The surface this nanobody covered was a run of helices and loops on a DNA-binding protein from Burkholderiales. It included a hydrophobic stretch near the N-terminus, a loop with exposed backbone, a polar helix carrying a lysine, and a later helix bearing tryptophan and leucines. All structures and binding effects described here were predicted by computation, not measured at the bench.

The target sequence: MPNTTAHPALPVAKYLLERYGPLMHGRELWSTLGYVSAQAFRSAVRKGTVPIGTFTIESRRGRFAKTLDVAAWLSSLDSSDEATGSMEPVLEKTMPP

The starting nanobody: QVQLQESGGGLVQAGGSLRLSCAASGITDSLYRMAWYRQTPGKQRERIAIILPEGFRIYVDSVKGRFTISRDDAKNTMYLQMNSLIPEDTAVYYCNLLFTTDDGIISFWGRGTQVTVSS

Co-folded model of the target and the binder:
């Protein structure tokens, strides 16, 4: 059997759960997803382009997401399989000539 | 237009230290995910450290305790302090900046800086 070409995984879920608990909302949610403002996040909610499921909770302000979903999304951006193809075309177009 | 400029690479003896810098220009906001990656010839690019907008830092096990990622939001600059370097750290190091917009993800990469650790 060939040895695994291991890709070290960032332990995102552990750290986010310790810091934020099981749900994220407000600035901690949209900034961790990479939005530059609450308005950008709300626009993404209206357009349906937020990359994870979000929801409202009765009697609470704003939108929430499961912390584990945020962690899984961040980890998927760092997954090794995208490094061979999916990010490469984008990188070559946005990197210097 | 966003541009990333890396510096601080070079040749260093095992056990030594280097500090990499990644200066971002063309940015109007400082709330963004930044990361350091590295790549050795013939291998896939490896994500080694990430810093979240509130300064929360996450590392892979192979560099934890030896490398420290940091950022200076006033200068829009990210750093990677690399201590106790070993030959296995030899690689091209890339900085990455990621914005998430309501139309999708925009990612920027530096050109890379070579780090060579001699035994």
């Amino acid at each position: 059997m060939p040895n695994t070409t291991a890709h070290p995984a960032l332990p995102v879920a552990k750290y986010l759960l310790e810091r934020y608990g099981p749900l994220m909302h407000g600035r901690e949610l949209w900034s961790t997803l990479g939005y530059v403002s609450a308005q950008a996040f709300r626009s993404a909610v209206r357009k349906g382009t937020v990359p994870i499921g979000t929801f409202t909770i009765e009697s609470r302000r704003g939108r929430f997401a499961k912390t584990l979903d945020v962690a899984a999304w961040l980890s998927s951006l760092d997954s090794s399989d995208e490094a061979t193809g999916s990010m490469e075309p984008v990188l070559e177009k946005t990197m210097p000539p | 237009q966003v541009q990333l400029q890396e510096s601080g690479g070079g040749l260093v003896q095992a056990g030594g230290s280097l500090r990499l810098s990644c200066a971002a220009s063309g940015i109007t906001d400082s709330l963004y995910r930044m990361a350091w990656y590295r790549q050795t010839p013939g291998k896939q690019r490896e994500r080694i450290a990430i810093i979240l907008p509130e300064g929360f830092r996450i590392y892979v096990d192979s560099v934890k305790g030896r490398f420290t990622i940091s950022r200076d939001d006033a200068k829009n600059t990210m750093y990677l302090q690399m201590n106790s370097l070993i030959p296995e750290d030899t690689a091209v190091y890339y900085c990455n900046l990621l914005f998430t917009t309501d139309d999708g993800i925009i990612s920027f990469w530096g050109r890379g800086t070579q780090v060579t650790v001699s035994s």

Numbering runs sequentially along each chain and follows no antibody scheme. At the start, the nanobody's CDR2 lay across the target's L10 and Y15, CDR1 met W30 and V36, and CDR3 reached from the G34 loop to K47 and W73. Each round made substitutions in the best design so far, called the parent.

Round 1 evaluated Y59→K in CDR2 for its effect on binding, and the prediction was unfavorable. The tyrosine had only grazed the target's L10 and P11, and the lysine variant could not be placed reliably, so the contacts did not explain the loss. The starting design remained the parent.

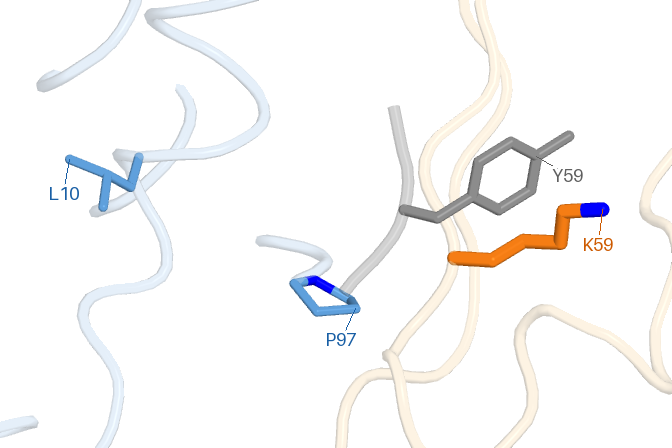
Y59→K near target L10 and P97, with the old side chain gray, the new one orange and target residues blue. The close-ups each come from a single predicted structure, whose polar contacts are dashed; some don't hold up in repeat predictions, and the text doesn't count them.

With R33→E in CDR1 and D102→T in CDR3, the modelled interaction was undermined in round 2. The binder's R33 had merely brushed the target's L74 and L77, but D102 had hydrogen-bonded to target S43 and T49 and formed a salt bridge with K47. Threonine cannot supply that charge, a plausible cost, though neither substitution could be blamed alone. Both were dropped.

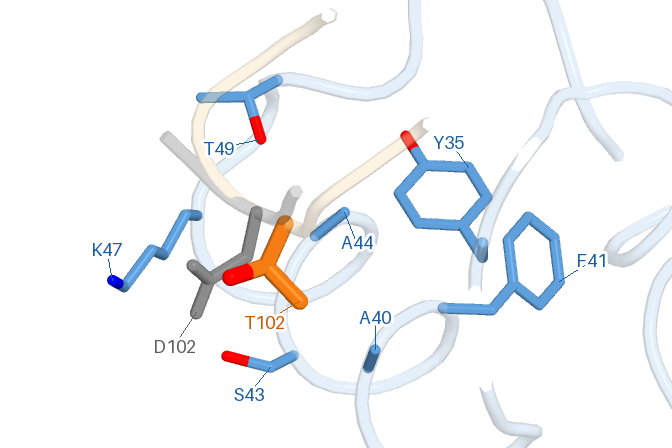
D102→T, overlaid on the parent's pose, with target S43, A44, K47 and T49.

The effect of F99→T, in round 3, was predicted to be weaker binding. This CDR3 phenylalanine had rested against the target's V36. No dependable structure emerged for the variant, but a small, polar threonine would probably cover the valine less well. F99 stayed.

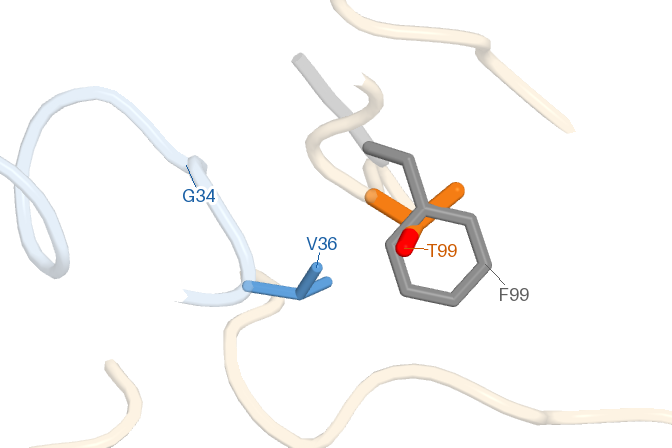
F99→T, overlaid on the parent's pose, beside target G34 and V36.

Next to the parent, round 4's L31→Y variant was predicted to bind equally well. The CDR1 leucine had leaned on the target's W30, and tyrosine kept that contact while also reaching V36. There seemed to be room for a ring but no reward for it, and leucine was retained.

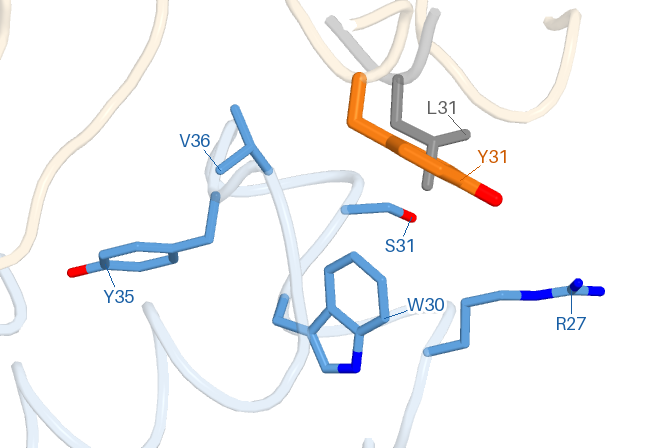
L31→Y among target R27, W30 and V36.

Round 5 tested F56→G in CDR2 with D103→W in CDR3, and the computed verdict was neutral. F56 had nestled against the target's Y15, L16 and R19, while D103 had paired with its K47. Either both interactions were dispensable or one change offset the other; with the variant's placement uncertain, there was no telling. The parent was unchanged.

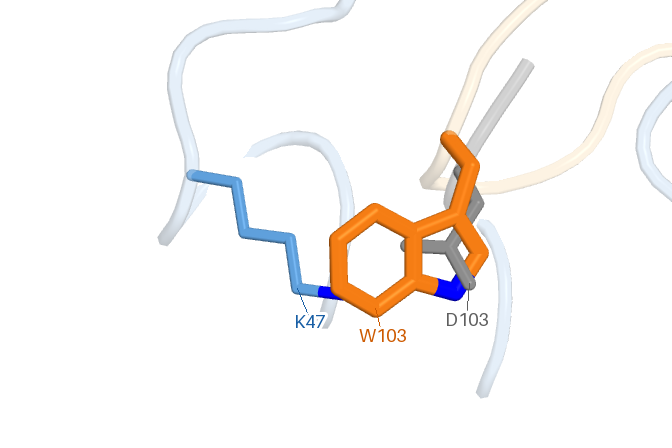
D103→W beside target K47.

Owing to T100→K in round 6, the predicted interaction was weakened. This CDR3 threonine had hydrogen-bonded to the backbone of the target's L33 and G34 and fitted against G34 and Y35. The variant gave no trustworthy pose, but a long, charged lysine probably suited such close quarters poorly. It was discarded.

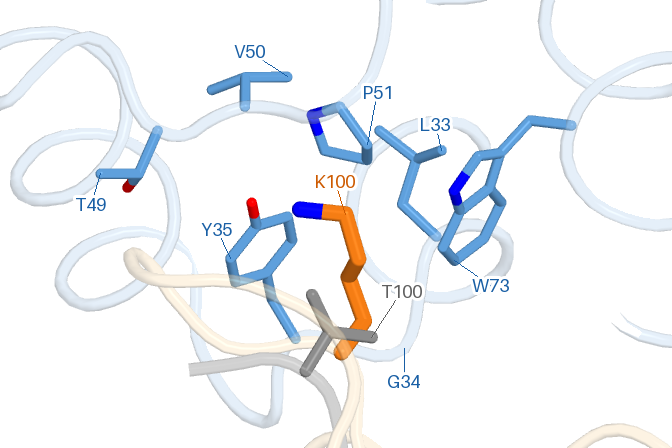
T100→K, overlaid on the parent's pose, with target L33, G34, Y35 and W73.

In round 7, P53→I was expected to make binding neither stronger nor weaker. The CDR2 proline had touched the target's S31, and where isoleucine would sit was unresolved. Proline's rigid ring appeared inessential, but it stayed in place.

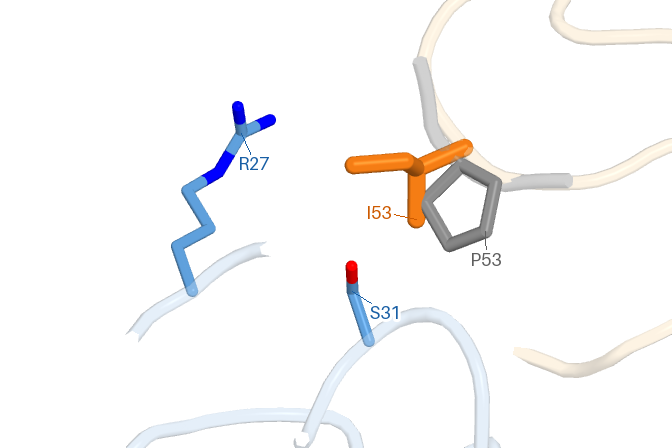
P53→I near target R27 and S31.

Compared with the parent, round 8's variant carrying F56→W and T100→I was predicted to bind worse. Tryptophan enlarged the ring that had faced the target's Y15, L16 and R19, while isoleucine kept threonine's branching but removed its hydroxyl. Losing the hydrogen bond to target L33 was one possible cause, unproven in a paired change with no clear pose. Neither was kept.

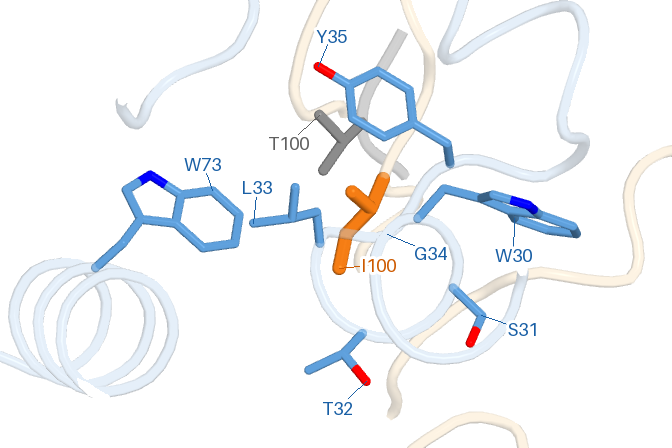
T100→I, overlaid on the parent's pose, with target L33, G34 and Y35.

Round 9 assessed P53→A together with T101→I, and the predicted effect was unfavorable. The proline had met the target's S31, and T101 in CDR3 had only skimmed its Y35. The earlier tolerance at position 53 cast some suspicion on T101→I, but alanine is not isoleucine, and no reliable structure settled it. The parent stood.

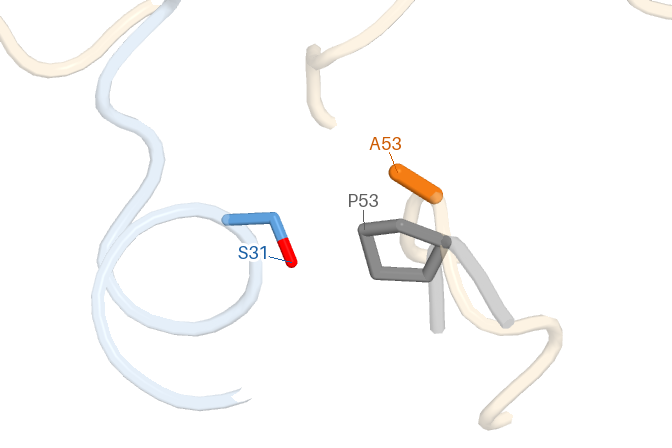
P53→A beside target S31.

With R33→F in round 10, the computed binding strength was essentially undisturbed. Where arginine had hardly reached the target's L74 and L77, phenylalanine pressed against both, plus target L33, G34 and W73. However, the nanobody shifted, and its I50, I58 and V60 all came away from target L10. The gains and losses may have cancelled, and the substitution was not adopted.

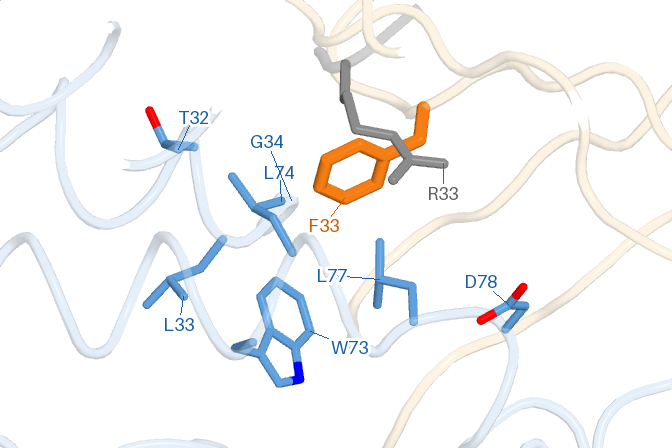
R33→F among target L33, G34, W73, L74 and L77.

The result of round 11's T100→K and S107→N, both in CDR3, was computed to be weaker binding. S107 had made no lasting contact, and the variant could not be positioned with confidence. Since T100→K had already hurt alone, disturbing the fit at the target's G34 loop was the simplest reading. Both were set aside.

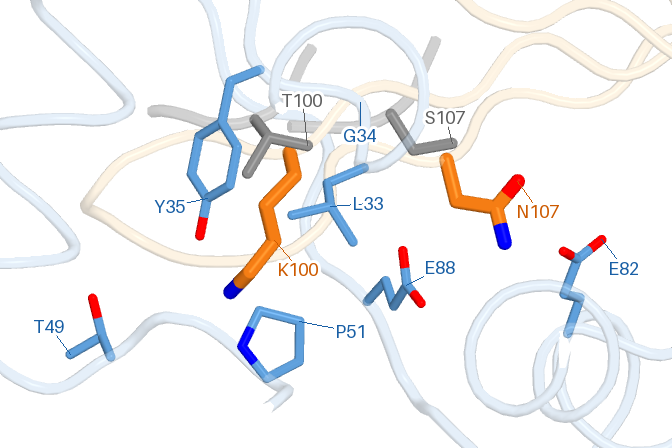
T100→K and S107→N with target L33, G34, Y35, E82 and E88.

Against the parent, round 12's L98→F variant was predicted to bind better. The CDR3 leucine had scarcely reached the target's L77, whereas phenylalanine settled onto it. The pose adjusted, bringing the binder's R33 against target G34. The larger hydrophobic side chain probably closed a gap, and this variant became the parent.

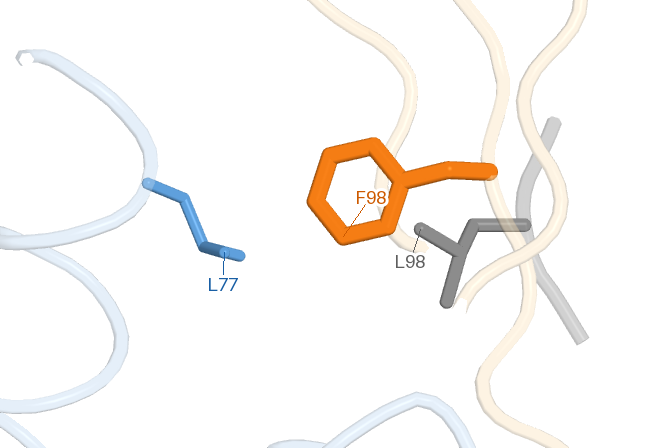
L98→F beside target L77.

Round 13 evaluated T100→F, and the prediction was strongly unfavorable. Phenylalanine has no hydroxyl to offer the backbone of the target's L33, and its ring may have crowded G34 and Y35, although no firm pose confirmed this. Threonine was kept.

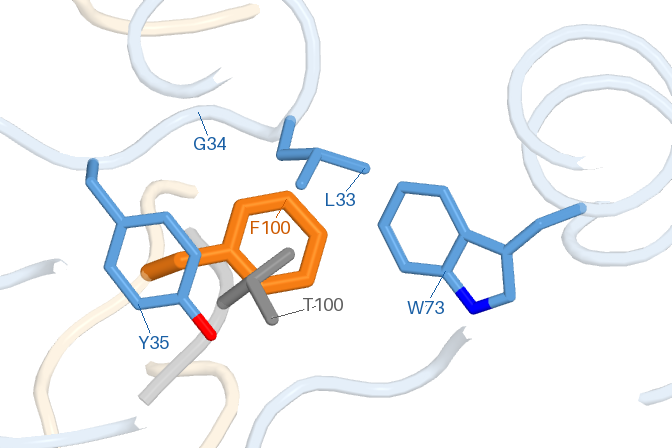
T100→F with target L33, G34, Y35 and W73.

Due to F56→D in round 14, the modelled interaction was severely undermined. The ring had lain against the target's Y15, L16 and R19; the aspartate's position was uncertain. Because glycine had been tolerated here, albeit alongside D103→W, putting a charge on a largely hydrophobic patch seemed a likelier cause than losing the ring alone. F56 remained.

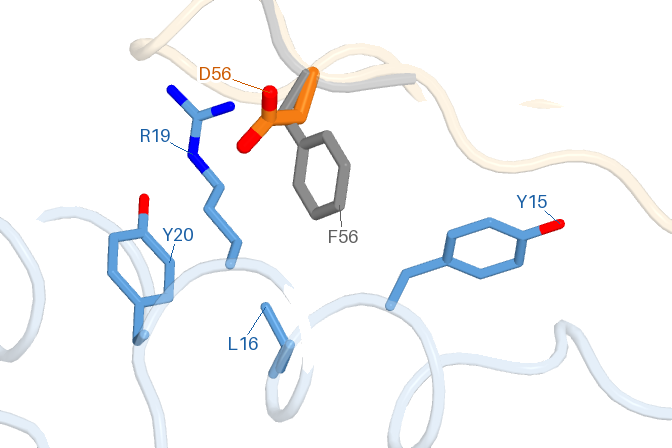
F56→D, overlaid on the parent's pose, with target Y15, L16, R19 and Y20.

In round 15, I105→S was expected to give weaker binding. The CDR3 isoleucine had sat against the target's W73, which serine only grazed, and the binder's R33 also lost its contact with target G34. A short polar group was presumably a poor partner for the broad indole ring, and the parent was retained.

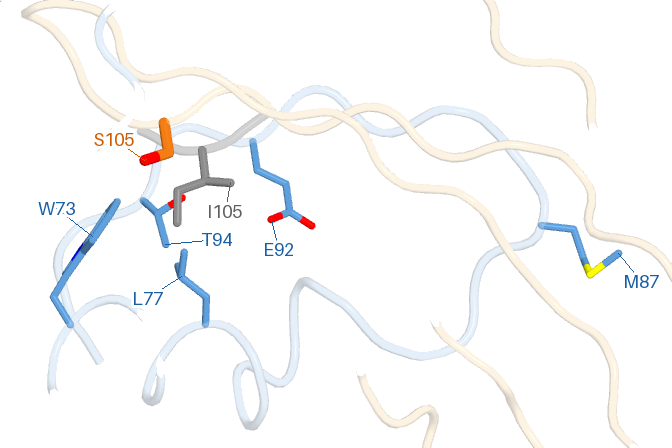
I105→S near target W73 and L77.

Next to the parent, round 16's R33→I variant was predicted to bind far better. Both side chains contacted the target's G34, and a shift in pose took the binder's P53 off target S31, so contacts alone did not explain the gain. A compact, uncharged side chain may have suited the hydrophobic surroundings without the bulk of the phenylalanine tried on the earlier parent. The new parent carried both I33 and F98.

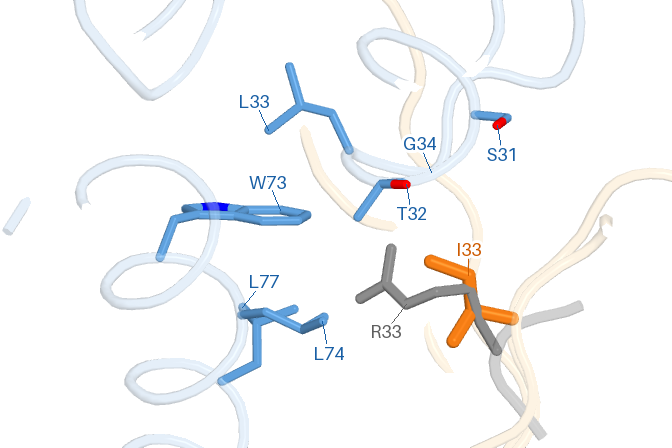
R33→I among target T32, G34, W73, L74 and L77.

Round 17 tested T100→F on this parent, and the computed call was strongly unfavorable. The threonine had still been bonded to the backbone of the target's L33 and G34, and the variant again lacked a credible pose. The change at binder position 33 had apparently not made this site more forgiving, so T100 stayed.

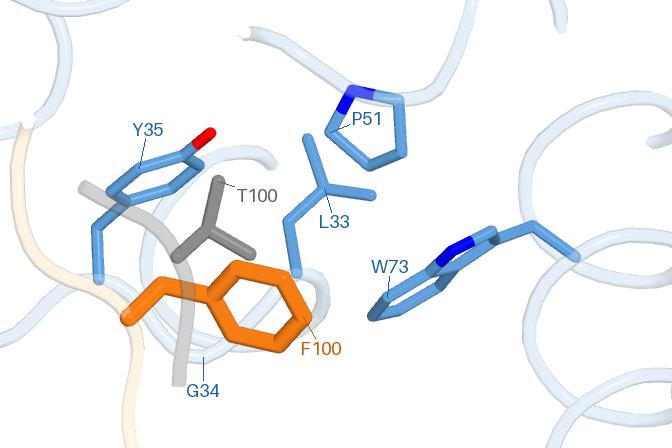
T100→F with target L33, G34, Y35, P51 and W73.

With L31→F and D103→S in round 18, predicted binding was left about where it was. The binder's L31 by now touched the target's W30 and V36; phenylalanine added R27 and S31, and a shift returned the binder's P53 to target S31. Serine gave up the salt bridge to target K47 and only brushed T49. The changes may have balanced or both mattered little, and neither was carried forward.

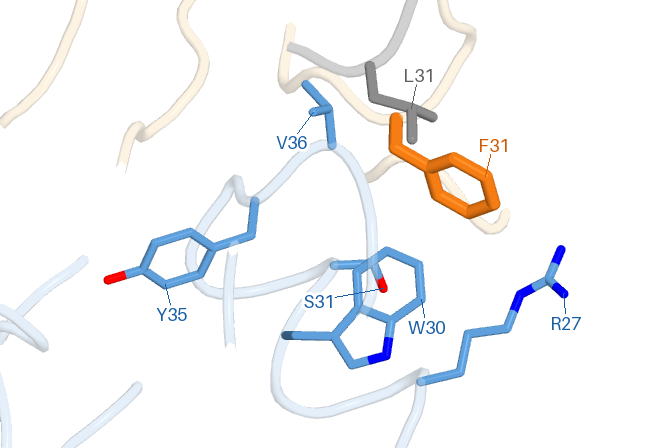
L31→F among target R27, W30, S31 and V36.

The effect of round 19's R57→E in CDR2 and I106→H in CDR3 was predicted to be stronger binding. Position 57 made no steady contact before or after, and histidine lost isoleucine's faint touch on the target's L91. The gains appeared elsewhere as the pose moved: binder Q44 made a backbone hydrogen bond with target H7, P53 regained target S31, and T100 added a backbone-to-backbone bond with target V36. The benefit was probably indirect and could not be assigned to either substitution. Both were kept.

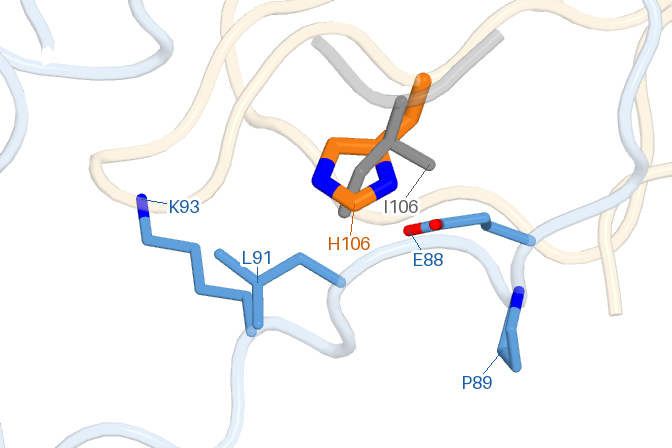
I106→H near target E88, P89, L91 and K93.

The best design overall combined R33→I, R57→E, L98→F and I106→H. It was predicted to bind far better than the starting nanobody, with a confidently modelled interface.

Its sequence: QVQLQESGGGLVQAGGSLRLSCAASGITDSLYIMAWYRQTPGKQRERIAIILPEGFEIYVDSVKGRFTISRDDAKNTMYLQMNSLIPEDTAVYYCNLFFTTDDGIHSFWGRGTQVTVSS

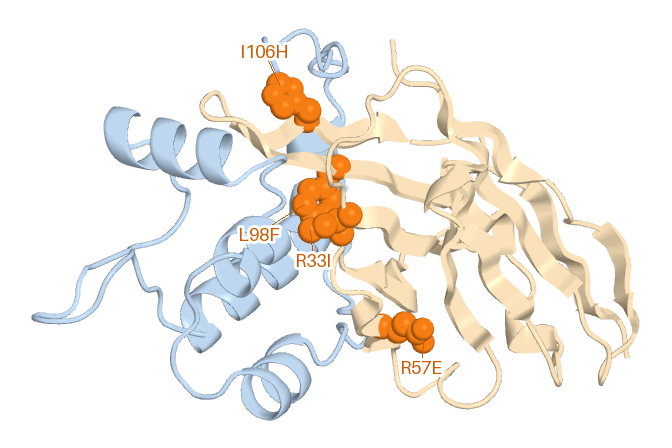
The whole final complex, with the target pale blue, the binder pale orange and side chains that differ from the start as orange spheres.

For this target, the predictions favored a close polar fit flanked by well-sized hydrophobic side chains. The binder's T100 held the backbone of the target's L33, G34 and V36, and every variant that replaced this small, hydroxyl-bearing residue fared worse. The two gains traced to single substitutions were both nonpolar: a compact I33, ending up against target T32 and G34, and an aromatic F98, against L74 and L77. The predictions also preferred hydrophobic residues at binder positions 99 and 105, covering target V36 and W73.

Farther out, the binder's F56 and I58 covered the patch around target Y15, and D102 supplied an acid for target K47, though neither I58 nor D102 was tested alone. Binder positions 31 and 103 looked more permissive. The computed results argued against a long or bulky residue at 100, an acid at 56, and small polar residues at 99 or 105. They also gave no reason to add rings simply to touch more of the target, since aromatics at 31 and 33 did so without improving predicted binding.